Biochemist: The target is an SsgA family sporulation/cell division regulator from Streptomyces.

Target sequence: MATFSDGSLPDQRSTTRRVIAHQVREDTRIPVTTTLRYDSRDPYAVGFVFHVAPGADVVWYVDRGMLHAGVDAPAGTGDVRVSPSPGGEVLLDLDRDGHRALIAVDRGPLVKLLRKSYALVPLGGESAHLDWTAVTDALAS

Starting minibinder: MARRKRVAAGGEQVKRKMLKAFRKIIEELFEKLSKEELERAEENLEELKRDLEEEVRRNPDRDADEESDFIFMAEALEVLGEVLERKLKERE

In silico complex, binder last:
Amino acid sequence: MATFSDGSLPDQRSTTRRVIAHQVREDTRIPVTTTLRYDSRDPYAVGFVFHVAPGADVVWYVDRGMLHAGVDAPAGTGDVRVSPSPGGEVLLDLDRDGHRALIAVDRGPLVKLLRKSYALVPLGGESAHLDWTAVTDALAS
Amino acid sequence: MARRKRVAAGGEQVKRKMLKAFRKIIEELFEKLSKEELERAEENLEELKRDLEEEVRRNPDRDADEESDFIFMAEALEVLGEVLERKLKERE
């Protein structure tokens, strides 16, 4: 029997999935253990937590709608671009202040994470899951 | 403490969608308010702006995540001001 469950007793507001992504460079592909995360309290965002070294994580937040589109066709025009790749991968082209990285993620696990996220918050229904109570309370005082 | 949404690398599209959703919610909320209630909200908004400015001064060595959070909050307060100004004008 498998020894790890991606769900254990999951928070019913979030879902995670651990994968091995690859940073693609000119002549190499460098494996990076990566945690995909969706939380309904941040309903527009999918988190990519790249565990780049012991005790060192790099986090990128990508728009869920962009990922939804990017699995099947190039999407995005800014600091994150997402596109399908031959061989069953999805490419994330990430640009932070001129420092670019190209990350390949298997399509299957990504689509599974997205499908679980749609069960938490339907695509297009995100605004109902934002909590502005602290702001509205401050204005009403 | 209000939950803060952390916007790290790659979050520009997320931030844009969040602010758009916020504007829609605030438009609907303020439409229901009286002129007096809107005037109180405007006074409270000015206090929130002062509080944010003070928080920025107290934390001059902010990391990138903290800076992104302050920028997002500043943009949210700007949206509030724009909507309040318009709704108050409609009630003149």

Structural biologist: All structures and binding changes here are computer predictions, not laboratory measurements.

Biochemist: What does A21L do to the binder?

Structural biologist: Predicted binding is weaker. A21, in the binder's first helix, just grazes target Y44, S127 and L130. The mutant cannot be placed reliably on the target, so I can only infer that leucine is too bulky here. The starting design remains the running best.

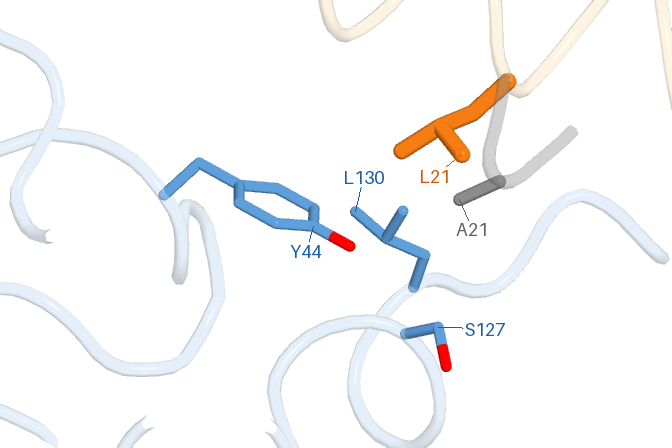
Binder swap A21L beside target Y44, S127 and L130, with the old side chain gray, the new one orange and target residues blue. Here and below, any dashes link polar atoms that lie close in one sampled model; the text goes by what most predictions agree on, which may be fewer bonds.

Biochemist: And A21R at the same position?

Structural biologist: That is a large predicted loss. Again, alanine's light contacts give way to an uncertain binding arrangement. Arginine is long and costly to remove from water, so it may suit a confined spot even less than leucine. Alanine stays.

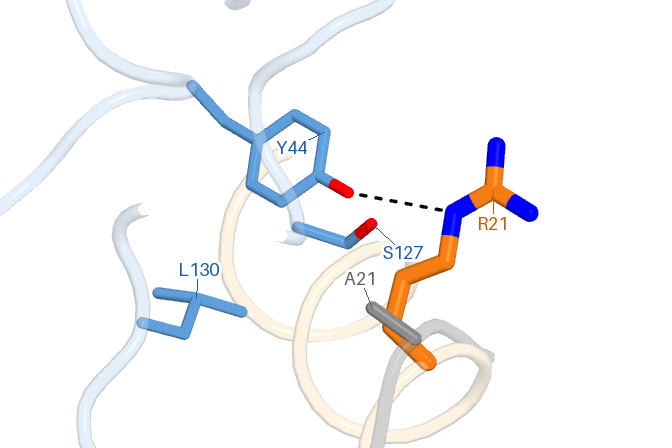
Binder swap A21R with target Y44, S127 and L130.

Biochemist: How does M18I fare, a turn earlier in that helix?

Structural biologist: Predicted binding is about the same. Binder M18 rests against target Y44, and isoleucine keeps that contact while also reaching target W132. Either hydrophobic side chain seems adequate against these rings, and the swap isn't kept.

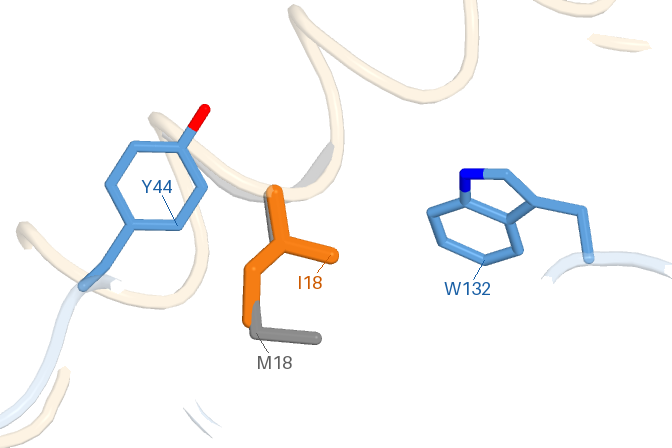
Binder swap M18I with target Y44 and W132.

Biochemist: What about L29M+L33F?

Structural biologist: This mutant is expected to be a stronger binder and becomes the running best. In the first helix, binder L29 meets target T136, while methionine reaches both T136 and L139. In the following loop, binder L33 has no consistent partner, but phenylalanine brushes target A140. The pair plausibly covers more nonpolar surface on that target helix, though I can't credit either swap alone.

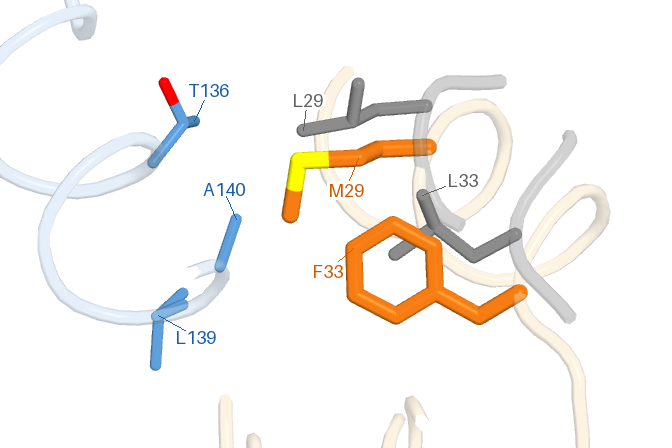
Binder swaps L29M+L33F with target T136, L139 and A140.

Biochemist: Suppose we add A2K+G11M to that.

Structural biologist: There is no real predicted change. Both lie in the binder's opening loop, where position 2 has no lasting target contact either way. G11 skims target Y61 and D79, and methionine settles against Y61 without evident benefit. Neither swap carries forward.

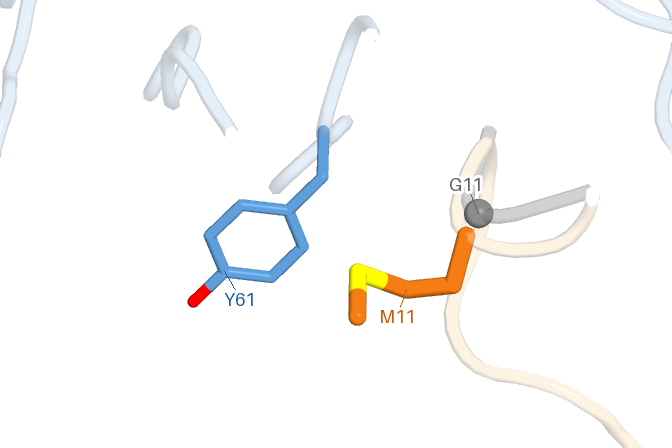
Binder swap G11M with target Y61.

Biochemist: What happens with Q13L?

Structural biologist: Expected affinity holds level. Q13, early in the binder's first helix, lies against target D63 and M66, while leucine retains only D63. Glutamine's amide thus seems dispensable, but replacing it brings nothing, so it stays.

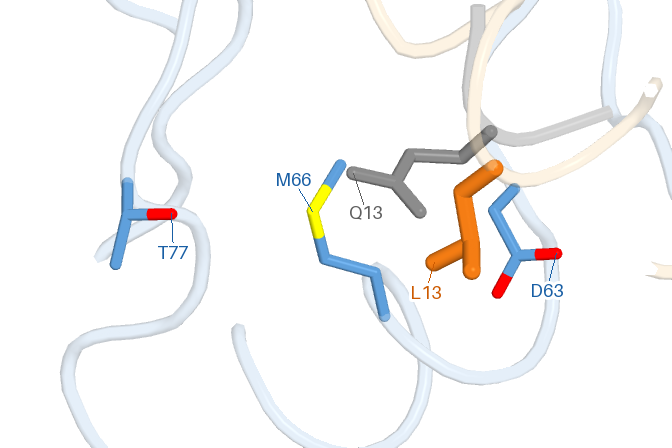
Binder swap Q13L with target D63, M66 and T77.

Biochemist: And A41M, in the binder's second helix?

Structural biologist: It is expected to reduce affinity, so it is dropped. Alanine only just reaches target L139, whereas methionine presses against L139 and A140. Meanwhile, binder N44 loses its hydrogen bond to the backbone of target A138. The added bulk may displace a neighbouring interaction worth more than the new packing.

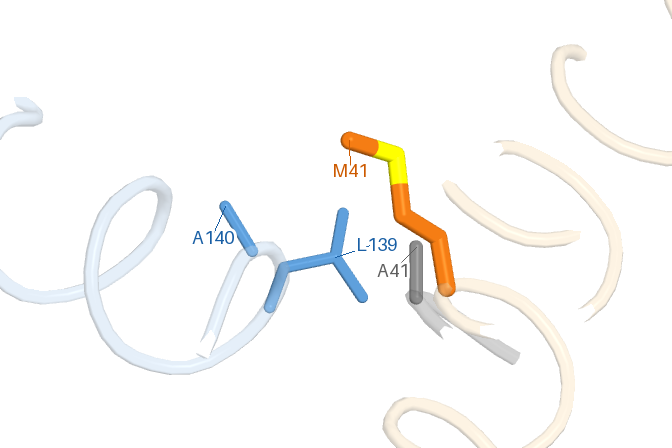
Binder swap A41M with target L139 and A140.

Biochemist: How does A21L behave with L29M+L33F in place?

Structural biologist: It gives a predicted loss here too and is set aside. Leucine leans on target Y44 but gives up alanine's light contacts with target S127 and L130, and binder Q13 comes away from target D63. All the mutants at position 21 suggest that a small residue lets this helix sit close.

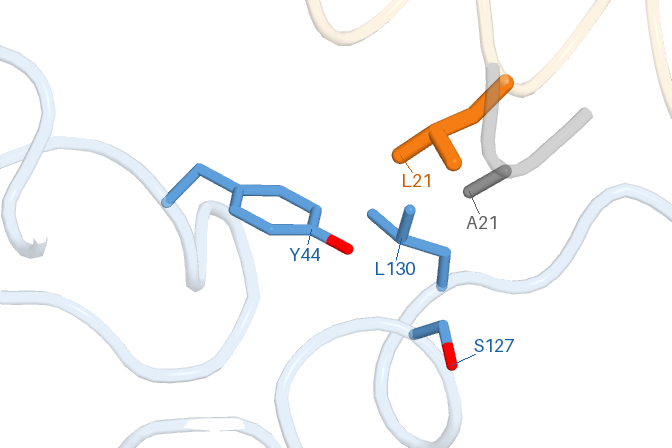
Binder swap A21L among target Y44, S127 and L130.

Biochemist: What does R3M do in the opening loop?

Structural biologist: Predicted binding hardly moves. Binder R3 has no regular partner, and methionine makes only glancing contact with target W132, probably too little to matter. The running best is unchanged.

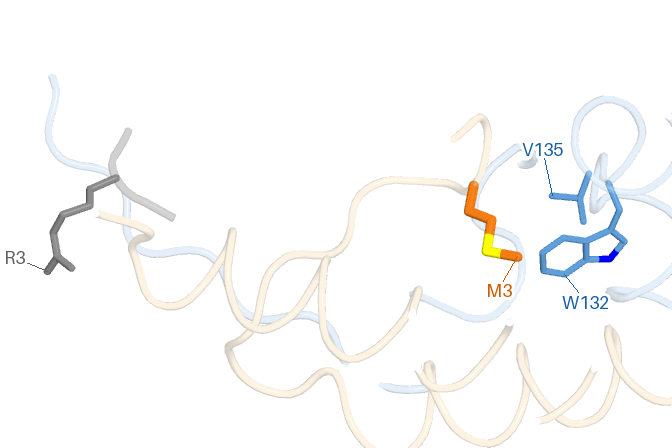
Binder swap R3M with target W132 and V135, the old binder overlaid on the new pose.

Biochemist: And K5R, in the same loop?

Structural biologist: It is predicted to be neutral and isn't retained. Binder K5 grazes target V58 and V59, while arginine grazes target M1 instead. The positive charge is preserved, and neither side chain looks firmly anchored.

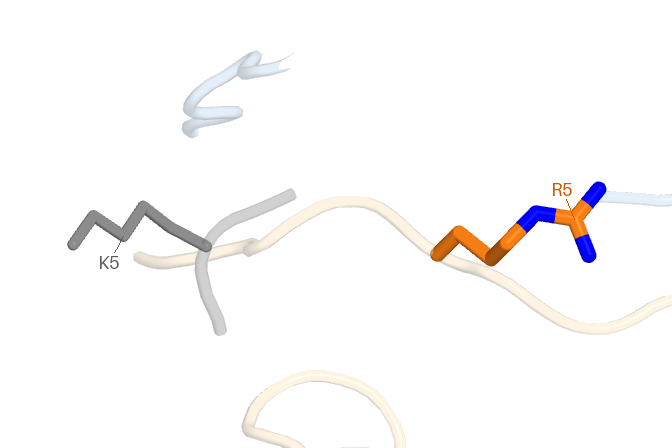
Binder swap K5R, with the old binder overlaid on the new pose and no target residue near enough to draw.

Biochemist: What comes of A2K+E12H?

Structural biologist: This mutant is expected to bind about as well as the running best. Binder position 2 still finds no stable contact. E12, in the first helix, sits against the likewise negative target D79, which histidine only brushes. Removing that repulsion might seem helpful, and the contacts don't explain why no benefit appears. Both swaps are left out.

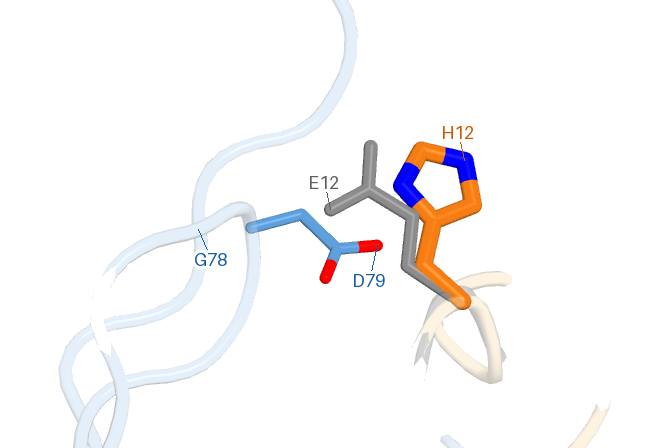
Binder swap E12H with target G78 and D79.

Biochemist: How about S68K, in the binder's third helix?

Structural biologist: Predicted binding is stronger. Serine makes no sustained target contact, but lysine forms a salt bridge with target D42 and lies against target Y61. Its length probably serves twice, carrying a positive charge to the carboxylate and offering a hydrocarbon stem to the ring. S68K joins the running best.

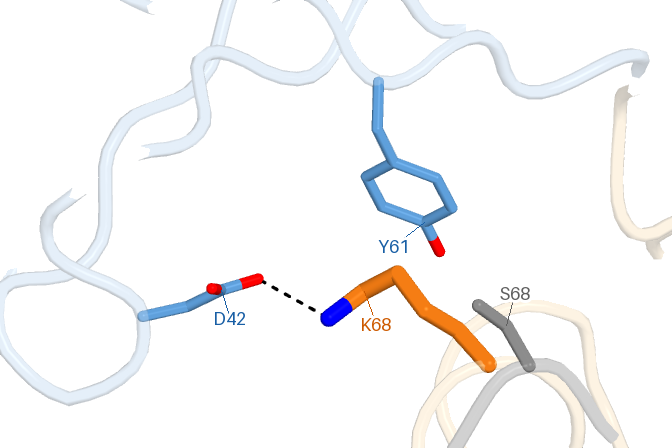
Binder swap S68K with target D42 and Y61, the old binder overlaid on the new pose.

Biochemist: What is the effect of F22Y?

Structural biologist: The mutant is expected to be a weaker binder. F22, in the binder's first helix, nestles against target W132 and V135. Tyrosine does too, and binder R40 even gains contact with target S141, so the contacts alone don't explain it. Perhaps the added hydroxyl is poorly accommodated in this nonpolar patch. Phenylalanine stays.

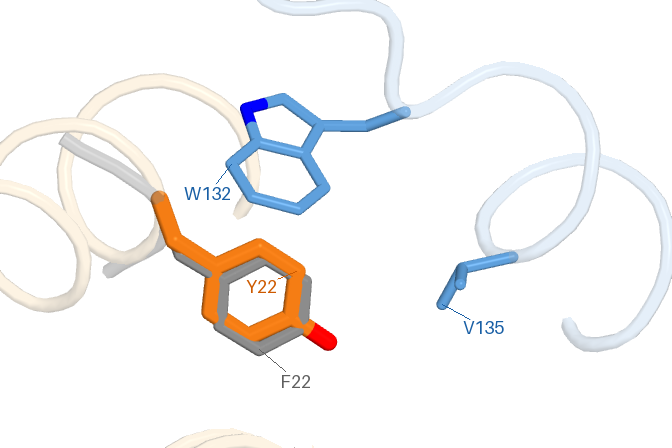
Binder swap F22Y with target W132 and V135.

Biochemist: And Q13H+N44Y together?

Structural biologist: Predicted binding is far weaker, and neither is kept. Histidine preserves binder Q13's contacts with target D63 and M66. In the second helix, binder N44 hydrogen-bonds to the backbone of target A138 and L139, whereas tyrosine merely rests on them. Binder L48 also loses both those partners, although binder M18 picks up target L130. I suspect the lost hydrogen bonds and disturbed packing, but neither swap is assessed alone.

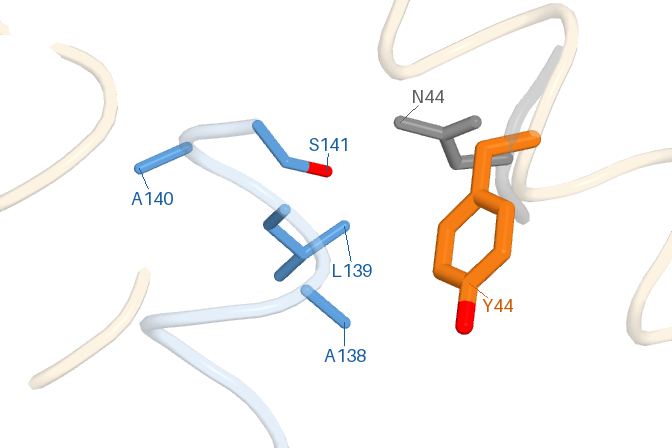
Binder swap N44Y with target A138, L139, A140 and S141.

Biochemist: What does F72I do in the third helix?

Structural biologist: It brings a predicted gain and is carried forward. Binder F72 lies against target W132, which isoleucine scarcely reaches, and binder I25 loses its contact with W132 as well. However, binder A76 now meets W132, and binder M73 meets target V135. Removing the large ring may let the rest of the third helix settle closer.

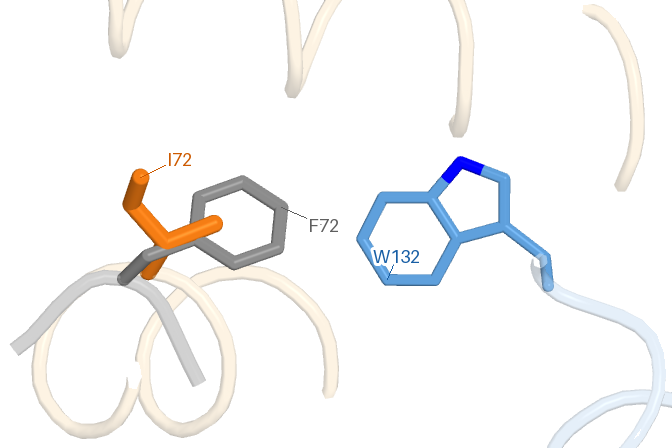
Binder swap F72I with target W132.

Biochemist: What about A9L, back in the opening loop?

Structural biologist: Expected affinity is essentially unchanged. Binder A9 forms backbone hydrogen bonds with target V59 and Y61 and touches target W60. Leucine keeps all that and adds contact with target R96. The hold on this target strand probably comes mainly from the backbone, which both residues supply. Alanine remains.

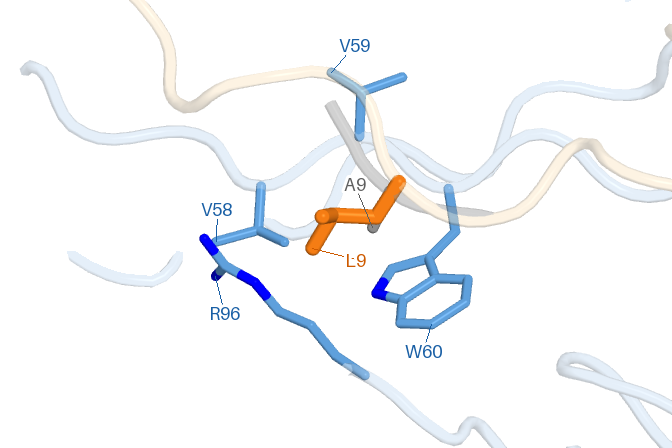
Binder swap A9L with target V58, V59, W60 and R96.

Biochemist: How does K5V+F22L compare?

Structural biologist: There is neither a predicted gain nor a loss, so the running best stands. Binder K5 here has a backbone hydrogen bond with target D57, which fades to a light touch with valine. At binder position 22, leucine keeps target W132 but loses V135, while binder M18 gains W132. A purely hydrophobic replacement seems tolerable at 22, though the two swaps could offset each other.

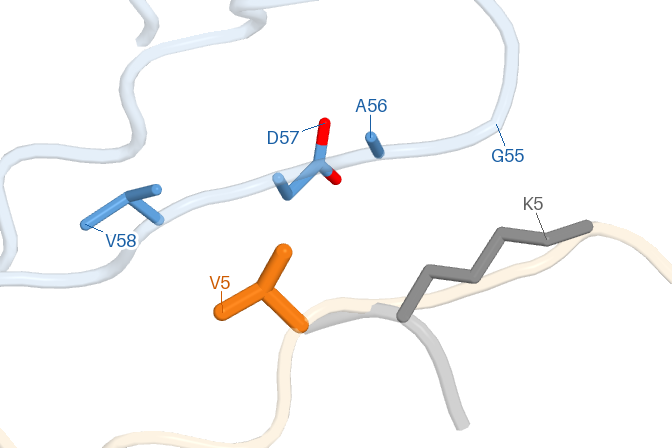
Binder swap K5V with target G55, A56, D57 and V58.

Biochemist: And Q13K?

Structural biologist: Predicted binding stays much the same. Like leucine at this binder position, lysine keeps contact with target D63 and loses M66. No salt bridge appears, so an opposite charge nearby doesn't guarantee one. Glutamine is retained.

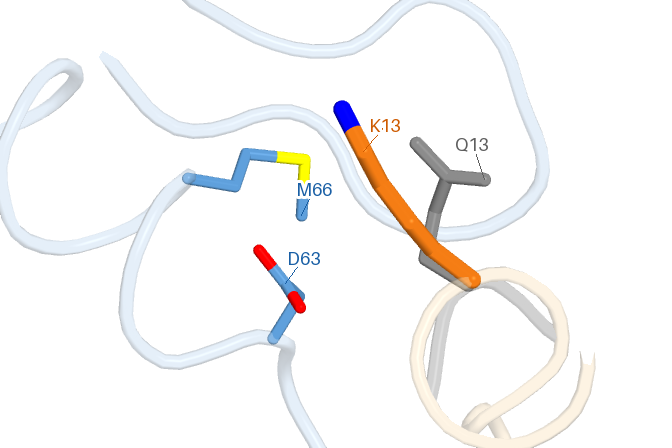
Binder swap Q13K with target D63 and M66.

Biochemist: What happens with L80V?

Structural biologist: It is expected to enhance affinity and enters the running best. Both leucine and valine, in the binder's third helix, contact target L139, while binder F30 loses its contact with that residue. A shorter side chain might ease crowding, but the contacts offer no clear explanation.

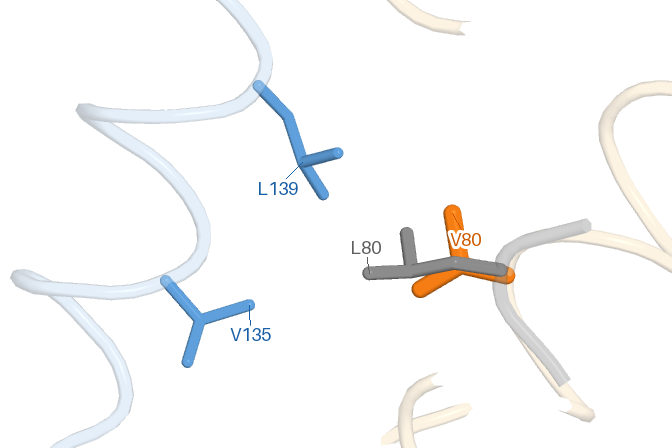
Binder swap L80V with target V135 and L139.

Biochemist: Which design ranks highest overall?

Structural biologist: The one carrying L29M+L33F+S68K+F72I+L80V. Its predicted binding is far stronger than the starting design's, and its interface is modelled with confidence.

Its sequence is: MARRKRVAAGGEQVKRKMLKAFRKIIEEMFEKFSKEELERAEENLEELKRDLEEEVRRNPDRDADEEKDFIIMAEALEVVGEVLERKLKERE

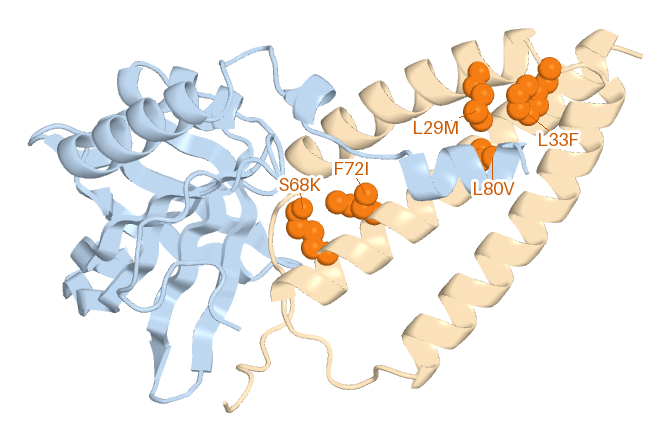
The whole final complex, with the target pale blue, the binder pale orange and side chains that differ from the start as orange spheres.

Biochemist: So what does this target want from a binder?

Structural biologist: The predictions favor closely fitted hydrophobic side chains over target W132, V135, T136, L139 and A140. Binder F22, M29, F33, L48, M73, A76 and V80 provide that cover, with M29 and F33 supported only as a pair. In the third helix, the smaller I72 and V80 are preferred to phenylalanine and leucine. Alongside, binder N44 offers an amide to the backbone of target A138 and L139, which looks worth preserving.

Elsewhere they favor backbone pairing and well-placed charges. Binder A9 and G11 hydrogen-bond to the target strand bearing V59 and Y61, while hydrophobic binder V14 and M18 cover target Y44. Binder R4, K17 and K68 form salt bridges with target D57, D63 and D42, respectively, and binder D65 pairs with target R37. Of those charges, only K68 is supported by its own swap.

The predictions argue against bulk at binder positions 21 and 41, tyrosine at 22, and the Q13H+N44Y pair. The side-chain swaps in the opening loop make little difference. Above all, they favor side chains that let their neighbours stay seated, since a new contact at one position can come at the expense of another.